Antibody Fv design against a MoaB/Mog domain-containing protein

The target is a MoaB/Mog domain-containing protein from the TACK group of archaea, and the sequence used may be a single domain of it. The site is almost entirely helical and mixes nonpolar side chains with charged ones, mostly acidic.

Target sequence: MSESTRKHKTEAPTKLRFAIFTCSTSRYQQLKERGQVKDVSGDLIESALKNAGHAVSIRKIISDDRIMIEESARHVLGSPDIDAAVFCGGTGITSTDVTIETVTPLLEKTLPGFGETFRRFSYDQIGSASILSRAIAGVAKGKAFFCIPGSPDAVGLCLERLILAEAGHVVKHARE

Starting Fv: VH: QVQLQESGPGLVAPSQSLSITCTVSGFSLTSYIVNWVRQPPGKGLEWLGMINFDGYTDYNSALKSRLSISKDNSKSQVFLKMNSLHTDDTARYYCARQKGSRLDYWGQGTTVTVSS VL: DIVLTQSPASLSASVGETVTITCRASGNIGFNLAWYQQKQGKSPQLLVYYALILNDGVPSRFSGSGSGTQYSLKINSLQPDDFGSYYCQHKDGYRITFGGGTKLEIK

Folding the sequences together gives this model.
């Protein structure tokens, strides 16, 4: 680790304000039909962020719909009170998985190492099946954006090994 | 559908070696990690070690010098060997499949008694 | 190395009661905690993973909670089949650590 990288980590903000978007058509429809839905992956993200001293300013379930996803990302971009966003779900390779394709064009810079490192850790759990797993991170307007798979295993991995460890550093660099 | 079954010697003399076979079905050893766990009579669970889908192994550090885990993917079998047995090694021995950070399927276990 | 401390070590309760079993980690482990039930003479069975998530087929009267260093397993409306031992578990790298266990006995 270079001295510059080490110095940036020690000066990074320790408390960030997050938006959480669960991208799931089935959960979105259940929410509309029943007025509530169980969102285990969203619960994990919120619990992990709060336990680490972060705040959760927005938590919302949206459909695998490009318009909803883009509107959510643009809302974050326009909100001075939000430092980072997590989009959870819709990152697979099926025709309805559009989260990465929708968010990526809004980013000023991407962090290809996020997806690479995610798959490196995922390989230790599921082997070569990890090649099917997509995750990205990037920055825009001084904010961090994370698009991660929707399964609890993938959420746990992304939070523990990547987002909680590096989000403050990413935001700090995005604002320099 | 997912099943693990341990087969071991039952009774073993002190100073000898223990060999236990875990036969799995319903999943591939090239896709999952398998762990070994033991439980002495009336006591808690003690992790022994694991073997990864590519053959990498790691062990309980207190027991590492006496343990060896290997597998045969084509036979769907995982093997535990423990050398230099003591009476304290008397336990029920389990194999368990790992998913993420958890052990989602367990064998029924095999009891090994170390006694003269 | 993370140490998991369960309390109480044993607990007596009646059918129909609600009980809570705790697991304390010696350092922050986030939500990487699992709970297992072991009925007498049987192998352990996964109940809860990632501190919060019920394994498939586990009755909804079980619930997990906590994060960081403090975790709980709550069992509402105890049934006769719930008596046995309960273990928490953490994984660090490839290595797995279990709590010492809590024995839940019929009163």
């Amino acid at each position: 680790m270079s001295e510059s990288t080490r110095k940036h980590k020690t000066e990074a903000p320790t408390k960030l304000r997050f938006a959480i978007f669960t991208c799931s058509t089935s959960r979105y429809q259940q929410l509309k039909e029943r007025g509530q839905v169980k969102d285990v992956s969203g619960d994990l993200i919120e619990s992990a962020l709060k336990n680490a001293g972060h705040a959760v300013s927005i938590r919302k379930i949206i459909s695998d719909d490009r318009i909803m996803i883009e509107e959510s990302a643009r809302h974050v971009l326009g909100s001075p009170d939000i430092d980072a966003a997590v989009f959870c779900g819709g990152t697979g390779i099926t025709s309805t998985d559009v989260t990465i394709e929708t968010v990526t064009p809004l980013l000023e810079k991407t962090l290809p190492g996020f997806g690479e490192t995610f798959r490196r850790f995922s390989y230790d759990q599921i082997g070569s099946a990890s090649i099917l797993s997509r995750a990205i991170a990037g920055v825009a307007k001084g904010k961090a954006f994370f698009c991660i798979p929707g399964s609890p295993d993938a959420v746990g991995l992304c939070l523990e090994r990547l987002i909680l460890a590096e989000a403050g550093h990413v935001v700090k660099h995005a604002r320099e | 559908q997912v099943q693990l079954q341990e087969s071991g010697p039952g009774l073993v003399a002190p100073s000898q070696s223990l060999s236990i076979t875990c036969t799995v079905s319903g999943f591939s050893l090239t896709s999952y990690i398998v762990n070994w766990v033991r439980q002495p009579p009336g006591k808690g669970l003690e992790w022994l070690g694991m073997i990864n889908f590519d053959g990498y192994t790691d062990y309980n550090s207190a027991l590492k010098s006496r343990l060896s885990i290997s597998k045969d993917n084509s036979k769907s079998q995982v093997f535990l060997k423990m050398n230099s047995l003591h009476t304290d090694d008397t336990a029920r021995y389990y194999c368990a499949r790992q998913k993420g950070s958890r052990l989602d399927y367990w064998g029924q276990g095999t009891t090994v008694t170390v006694s003269s | 190395d993370i140490v998991l401390t369960q309390s109480p070590a044993s607990l007596s309760a009646s059918v129909g009661e609600t009980v809570t079993i705790t697991c304390r980690a010696s350092g922050n482990i986030g939500f990487n905690l699992a709970w297992y039930q072991q009925k007498q003479g049987k192998s352990p069975q996964l109940l809860v993973y990632y501190a919060l998530i019920l394994n498939d087929g586990v009755p909804s009267r079980f619930s997990g909670s906590g994060s960081g260093t403090q975790y709980s397993l709550k069992i509402n409306s105890l049934q006769p089949d719930d008596f046995g031992s309960y273990y928490c578990q953490h994984k660090d790298g490839y290595r797995i650590t279990f709590g010492g266990g809590t024995k839940l006995e019929i009163k």

Nothing here has been measured: all structures and outcomes are computed predictions. Heavy and light chain residues carry the prefixes H: and L:, target residues have none, and numbering runs sequentially along each chain.

In the starting model, L:F31 lies against L44, A48, G156, L159 and E160. L:Y50 rests on L44 and hydrogen-bonds to D153, which also forms a salt bridge with H:R102. L:N32 hydrogen-bonds to E160, and H:F53 covers Y123, D124, Q125 and G127. Each round is built on and compared with the working design, the best one so far.

Round 1. The substitutions are I to V at position L:29 and Y to T at L:50. The Fv is now predicted to bind the target far less readily. No reliable pose emerges, so there are no new contacts to inspect. L:I29 has no stable target contact to lose, whereas threonine is probably too short to reach both L44 and D153 as the tyrosine does. That makes L:50 the likelier cause, though the two are not separated. Neither is kept.

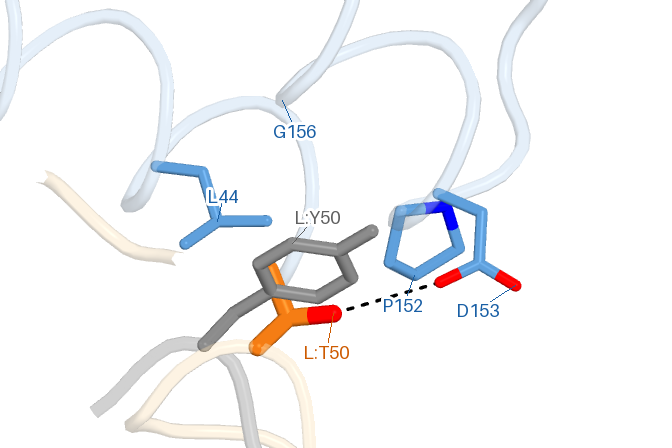
Y to T at L:50 near L44, P152, D153 and G156, with the old side chain in gray, the new one in orange and target residues in blue. The close-ups each come from a single predicted structure, whose polar contacts are dashed; the text goes by what most predictions agree on, which may be fewer bonds.

Round 2. D to E at H:54 comes with G to F at H:100. This mutant should bind more avidly than the working design. The aspartate in CDR-H2 only grazes Y123, while the longer glutamate lies against it and forms a hydrogen bond. In CDR-H3, glycine hardly reaches Q125 and D153, but the phenylalanine ring meets both, along with I126. Either added contact could account for the gain, and both substitutions are carried forward.

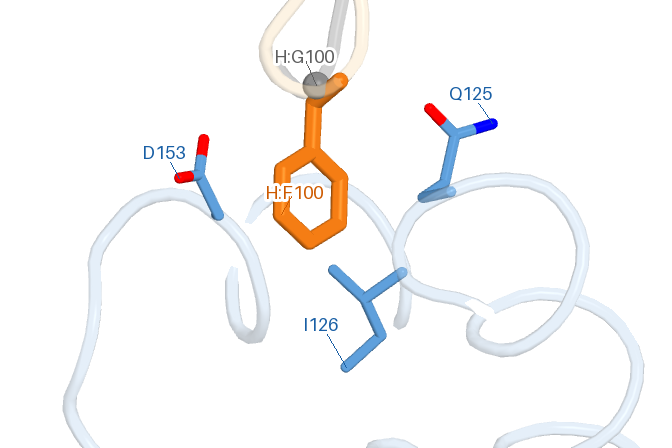
G to F at H:100, with Q125, I126 and D153.

Round 3. The light chain takes F to L at L:31, Y to F at L:50 and K to R at L:91. The model says these greatly weaken the interface. Of the phenylalanine's partners, leucine keeps only A48. L:F50 touches D153 and G156 but leaves L44, and it has no hydroxyl to bond with D153. L:91 skims Q125 as either residue. Elsewhere, H:F100 gains a backbone hydrogen bond to Q125, and L:S67 loses a hydrogen bond to N51. The changes at L:31 and L:50 are both plausible causes, and the set is discarded.

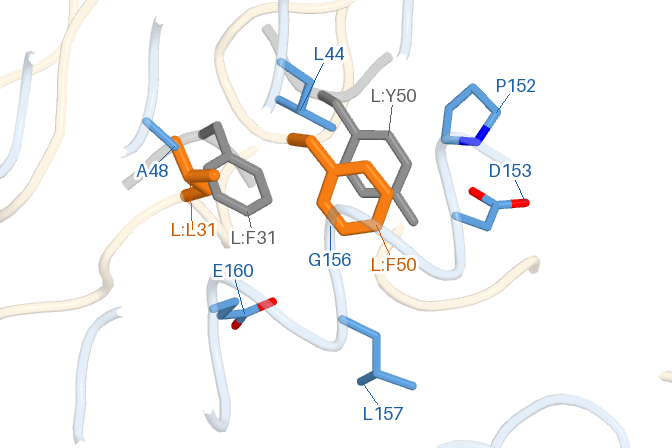
F to L at L:31 and Y to F at L:50, with target residues including L44, A48, D153, G156 and E160.

Round 4. Once L to Q at L:52 and G to D at L:93 are introduced, the Fv becomes a tighter binder in the prediction. Leucine in CDR-L2 only brushes S47, whereas the glutamine amide hydrogen-bonds to it, a natural match for a serine hydroxyl. L:93, in CDR-L3, has no lasting target contact before or after. The new bond is the visible explanation, though it is not tested alone. Both substitutions join the working design.

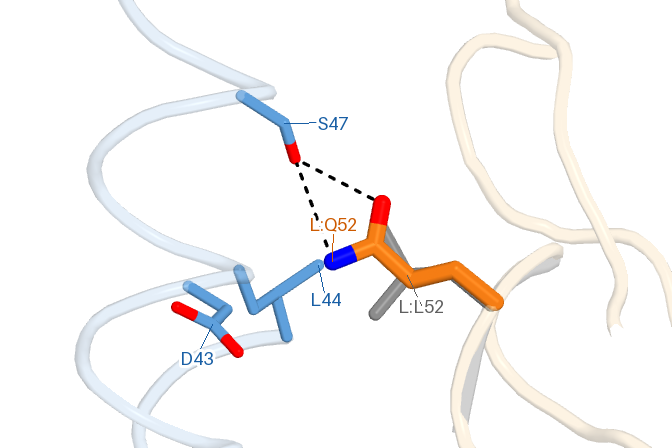
L to Q at L:52, with D43, L44 and S47.

Round 5. With S to K at H:101, the Fv is expected to bind more readily. This CDR-H3 serine makes no consistent contact, but lysine is long enough to form a salt bridge with E160. H:E54 no longer lies as closely against Y123, yet the net effect is favorable, which suggests that pairing the target's acidic group is worth more. The lysine stays.

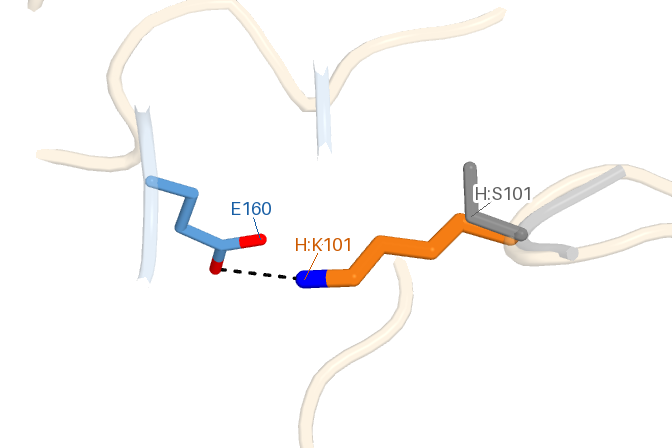
S to K at H:101, with E160.

Round 6. The F to L mutant at L:31, now on its own, should bind less avidly than the working design. Leucine touches S47 and A48 and gives up L44, G156, L159 and E160. H:E54 settles back against Y123, without making up the difference. Hydrophobicity alone seems insufficient at this CDR-L1 position, where the flat ring spans two stretches of helix. Phenylalanine is retained.

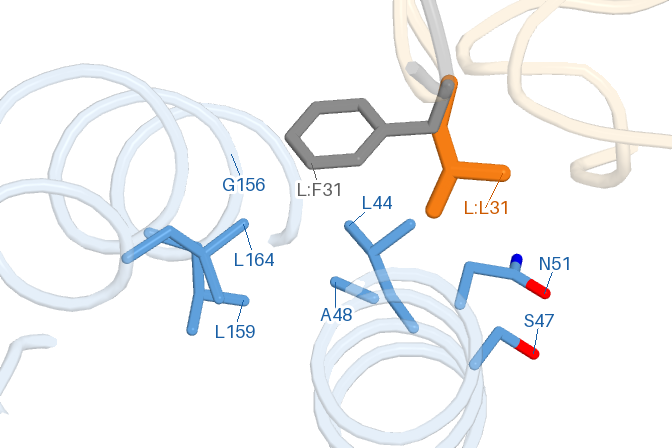
F to L at L:31, with target residues including L44, S47, A48, G156 and L159.

Round 7. S to Q at H:31 is combined with F to E at L:31, and the model shows a much weaker interface. H:Q31 makes only glancing contact with D124, Q125 and G127, little more than serine has with Q125. L:E31 abandons the nonpolar patch and ends up near the like-charged D43.

The pose shifts. L:N28 picks up N51 and L:Y50 meets P152, but H:F53 leaves G127, and the hydrogen bonds from H:E54 to Y123 and L:Q52 to S47 break. Trading the ring for a negative charge probably drives this. Both substitutions are dropped.

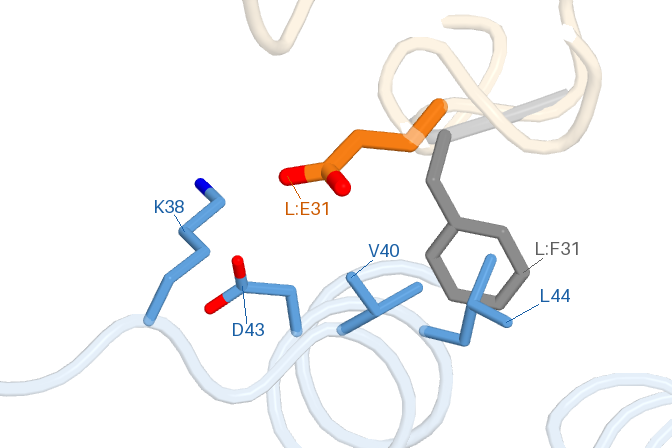
F to E at L:31, with K38, V40, D43 and L44, and the old binder overlaid on the new pose.

Round 8. Once S to A at H:31 and N to L at L:32 are introduced, the Fv is predicted to be neither noticeably tighter nor weaker. Alanine loses the faint contact with Q125. Leucine replaces the hydrogen bond to E160 with side-chain packing against the same residue. That bond therefore looks dispensable, perhaps because H:K101 already offers E160 a polar partner. The working design is unchanged.

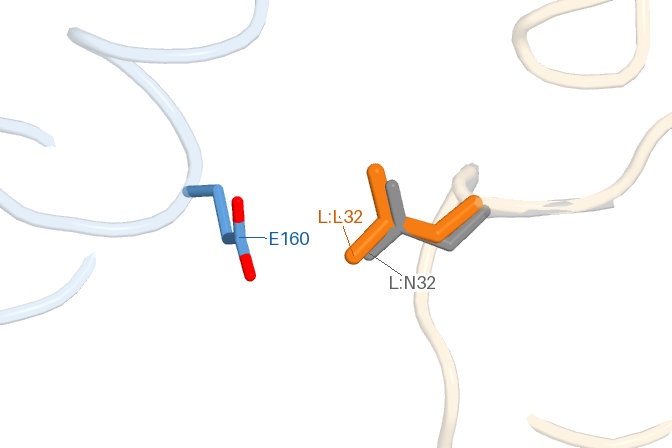
N to L at L:32, with E160.

Round 9. Given F to E at H:53 and F to Y at L:31, the Fv is expected to bind far less readily. H:E53 loses the ring's contacts with Y123, D124 and G127 and puts a negative charge beside D124. L:Y31 sits against D43, L44 and S47, away from G156 and L159.

The Fv repositions, gaining contacts with Q125, P152 and V40 but losing hydrogen bonds to Y123, E160 and S47. Charge repulsion, a poorly accommodated tyrosine hydroxyl, or both could be responsible. Neither substitution is taken up.

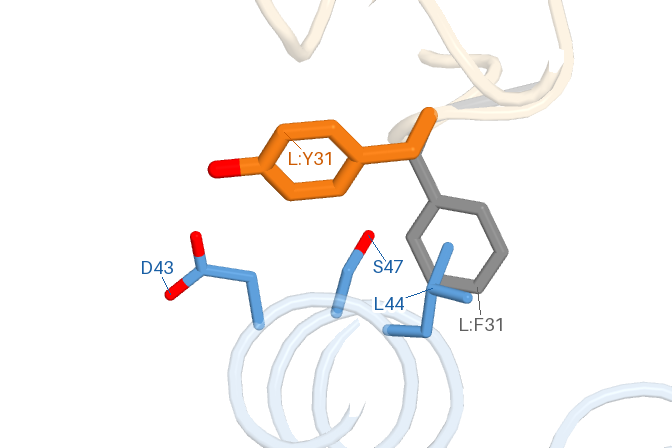
F to Y at L:31, with D43, L44 and S47, and the old binder superimposed on the new pose.

Round 10. The mutant with F to H at H:53, Q to L at L:52 and N to E at L:55 should bind less avidly than the working design. The smaller, more polar histidine keeps D124 but loses Y123 and G127. L:L52 touches D43 and cannot hydrogen-bond to S47, while L:55 stays out of regular contact. The drop fits the loss of ring coverage and of the S47 bond, in unknown proportions. All are set aside.

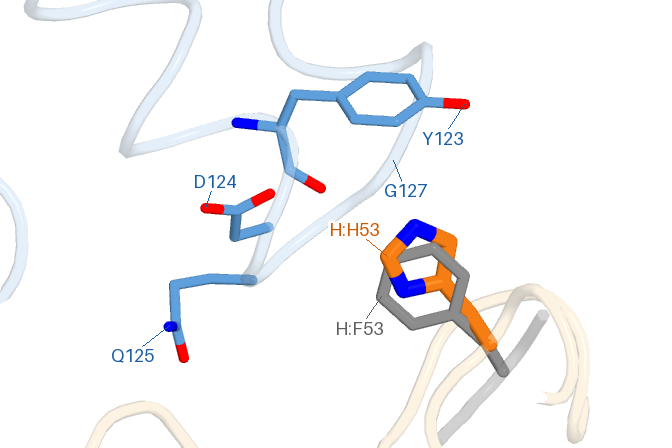
F to H at H:53, with Y123, D124, Q125 and G127.

Round 11. The model says F to A at H:53 with F to H at H:100 sharply weakens the interface. Alanine has no sustained contact with the target, and neighboring H:E54 loses its hydrogen bond to Y123. H:H100 keeps the ring contacts with Q125 and D153 and adds hydrogen bonds to both, the one to Q125 through backbone. Removing the H:53 ring is thus the likelier cause, and the histidine's own effect remains unknown. The pair is rejected.

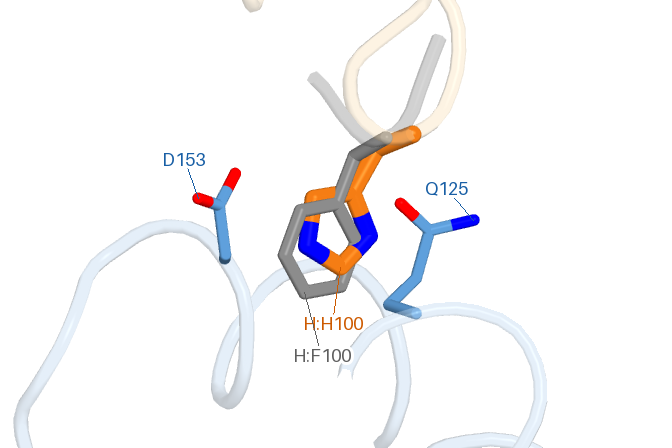
F to H at H:100, with Q125 and D153.

Round 12. Once I to H at H:33, G to L at L:30 and N to I at L:32 are introduced, the Fv is a tighter binder by prediction. In CDR-H1, isoleucine scarcely meets D124, whereas histidine hydrogen-bonds to its backbone. L:L30 reaches E160 and L164, where glycine has no stable contact. L:I32 trades the E160 hydrogen bond for packing, as leucine does in round 8.

Elsewhere, L:D93 forms a salt bridge with R161 and L:Q52 meets L44, although H:K101 now lies near the like-charged R161 and L:S67 loses its hydrogen bond to N51. No single substitution can be credited, and all are carried forward.

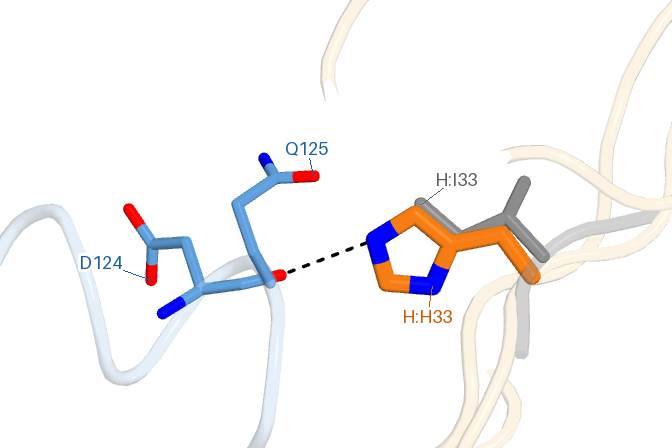
I to H at H:33, with D124 and Q125.

Round 13. With F to D at H:100, the Fv is computed to bind less readily. The backbone hydrogen bond to Q125 survives, but the ring's contacts with Q125, I126 and D153 go, and the new carboxylate sits near D153. The L:Y50 bond to D153 and the L:D93 bridge to R161 also disappear. Lost bulk and charge repulsion probably both contribute, so phenylalanine stays.

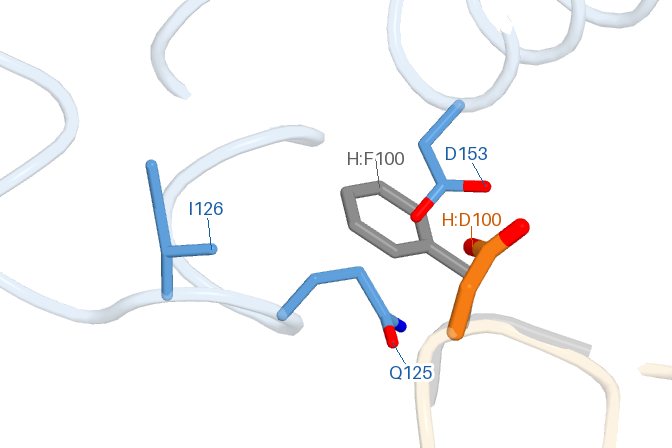
F to D at H:100, with Q125, I126 and D153.

Round 14. The F to M mutant at L:31 should bind far less avidly than the working design. Methionine lies toward S47, A48 and N51, leaving L44, G156, L159 and E160. L:L30 also comes away from E160 and L164, and H:F100 from I126. Like leucine, this nonpolar chain appears unable to replace the ring, and it is not kept.

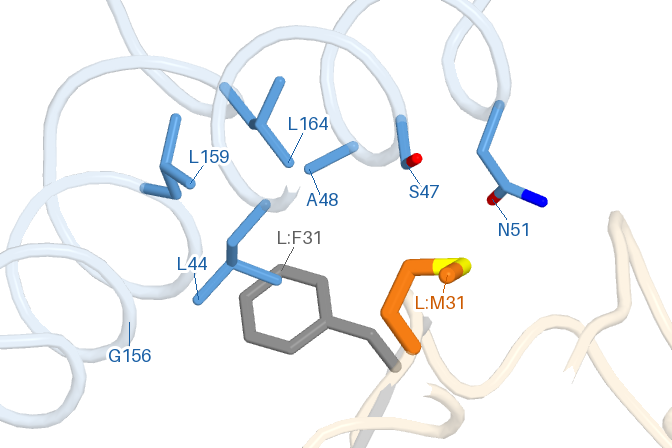
F to M at L:31, with target residues including L44, S47, A48, N51 and L159.

The best design overall comes from round 12 and is predicted to bind far better than the start, with a confidently modelled interface. It carries H:H33, H:E54, H:F100, H:K101, L:L30, L:I32, L:Q52 and L:D93.

Final Fv: VH: QVQLQESGPGLVAPSQSLSITCTVSGFSLTSYHVNWVRQPPGKGLEWLGMINFEGYTDYNSALKSRLSISKDNSKSQVFLKMNSLHTDDTARYYCARQKFKRLDYWGQGTTVTVSS VL: DIVLTQSPASLSASVGETVTITCRASGNILFILAWYQQKQGKSPQLLVYYAQILNDGVPSRFSGSGSGTQYSLKINSLQPDDFGSYYCQHKDDYRITFGGGTKLEIK

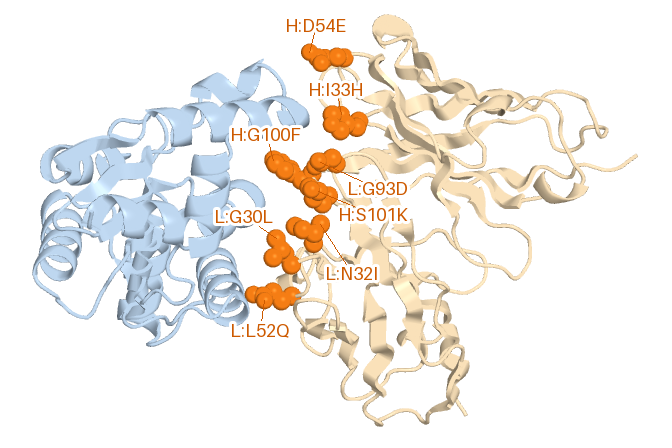
The whole final complex, with the target in pale blue, the binder in pale orange and side chains that differ from the start as orange spheres.

Against this target, the predictions favor an interface built on aromatic rings. The clearest case is phenylalanine at L:31, across L44, A48, G156 and L159. Phenylalanine is also favored at H:100, against Q125, I126 and D153. The evidence for phenylalanine at H:53 and for tyrosine at L:50, with its hydroxyl on D153, comes only from combined substitutions.

Around these rings, the models favor complementary charges: H:K101 for E160, H:R102 for D153 and, less certainly, L:D93 for R161. The better designs also carry hydrogen-bonding side chains at H:33, H:54 and L:52, which reach the D124 backbone, Y123 and S47, and aliphatic residues at L:30 and L:32. The predictions argue against replacing the L:31 ring even with leucine or methionine, against shrinking H:53 or L:50, and against acidic side chains at L:31, H:53 or H:100, where they end up beside D43, D124 or D153.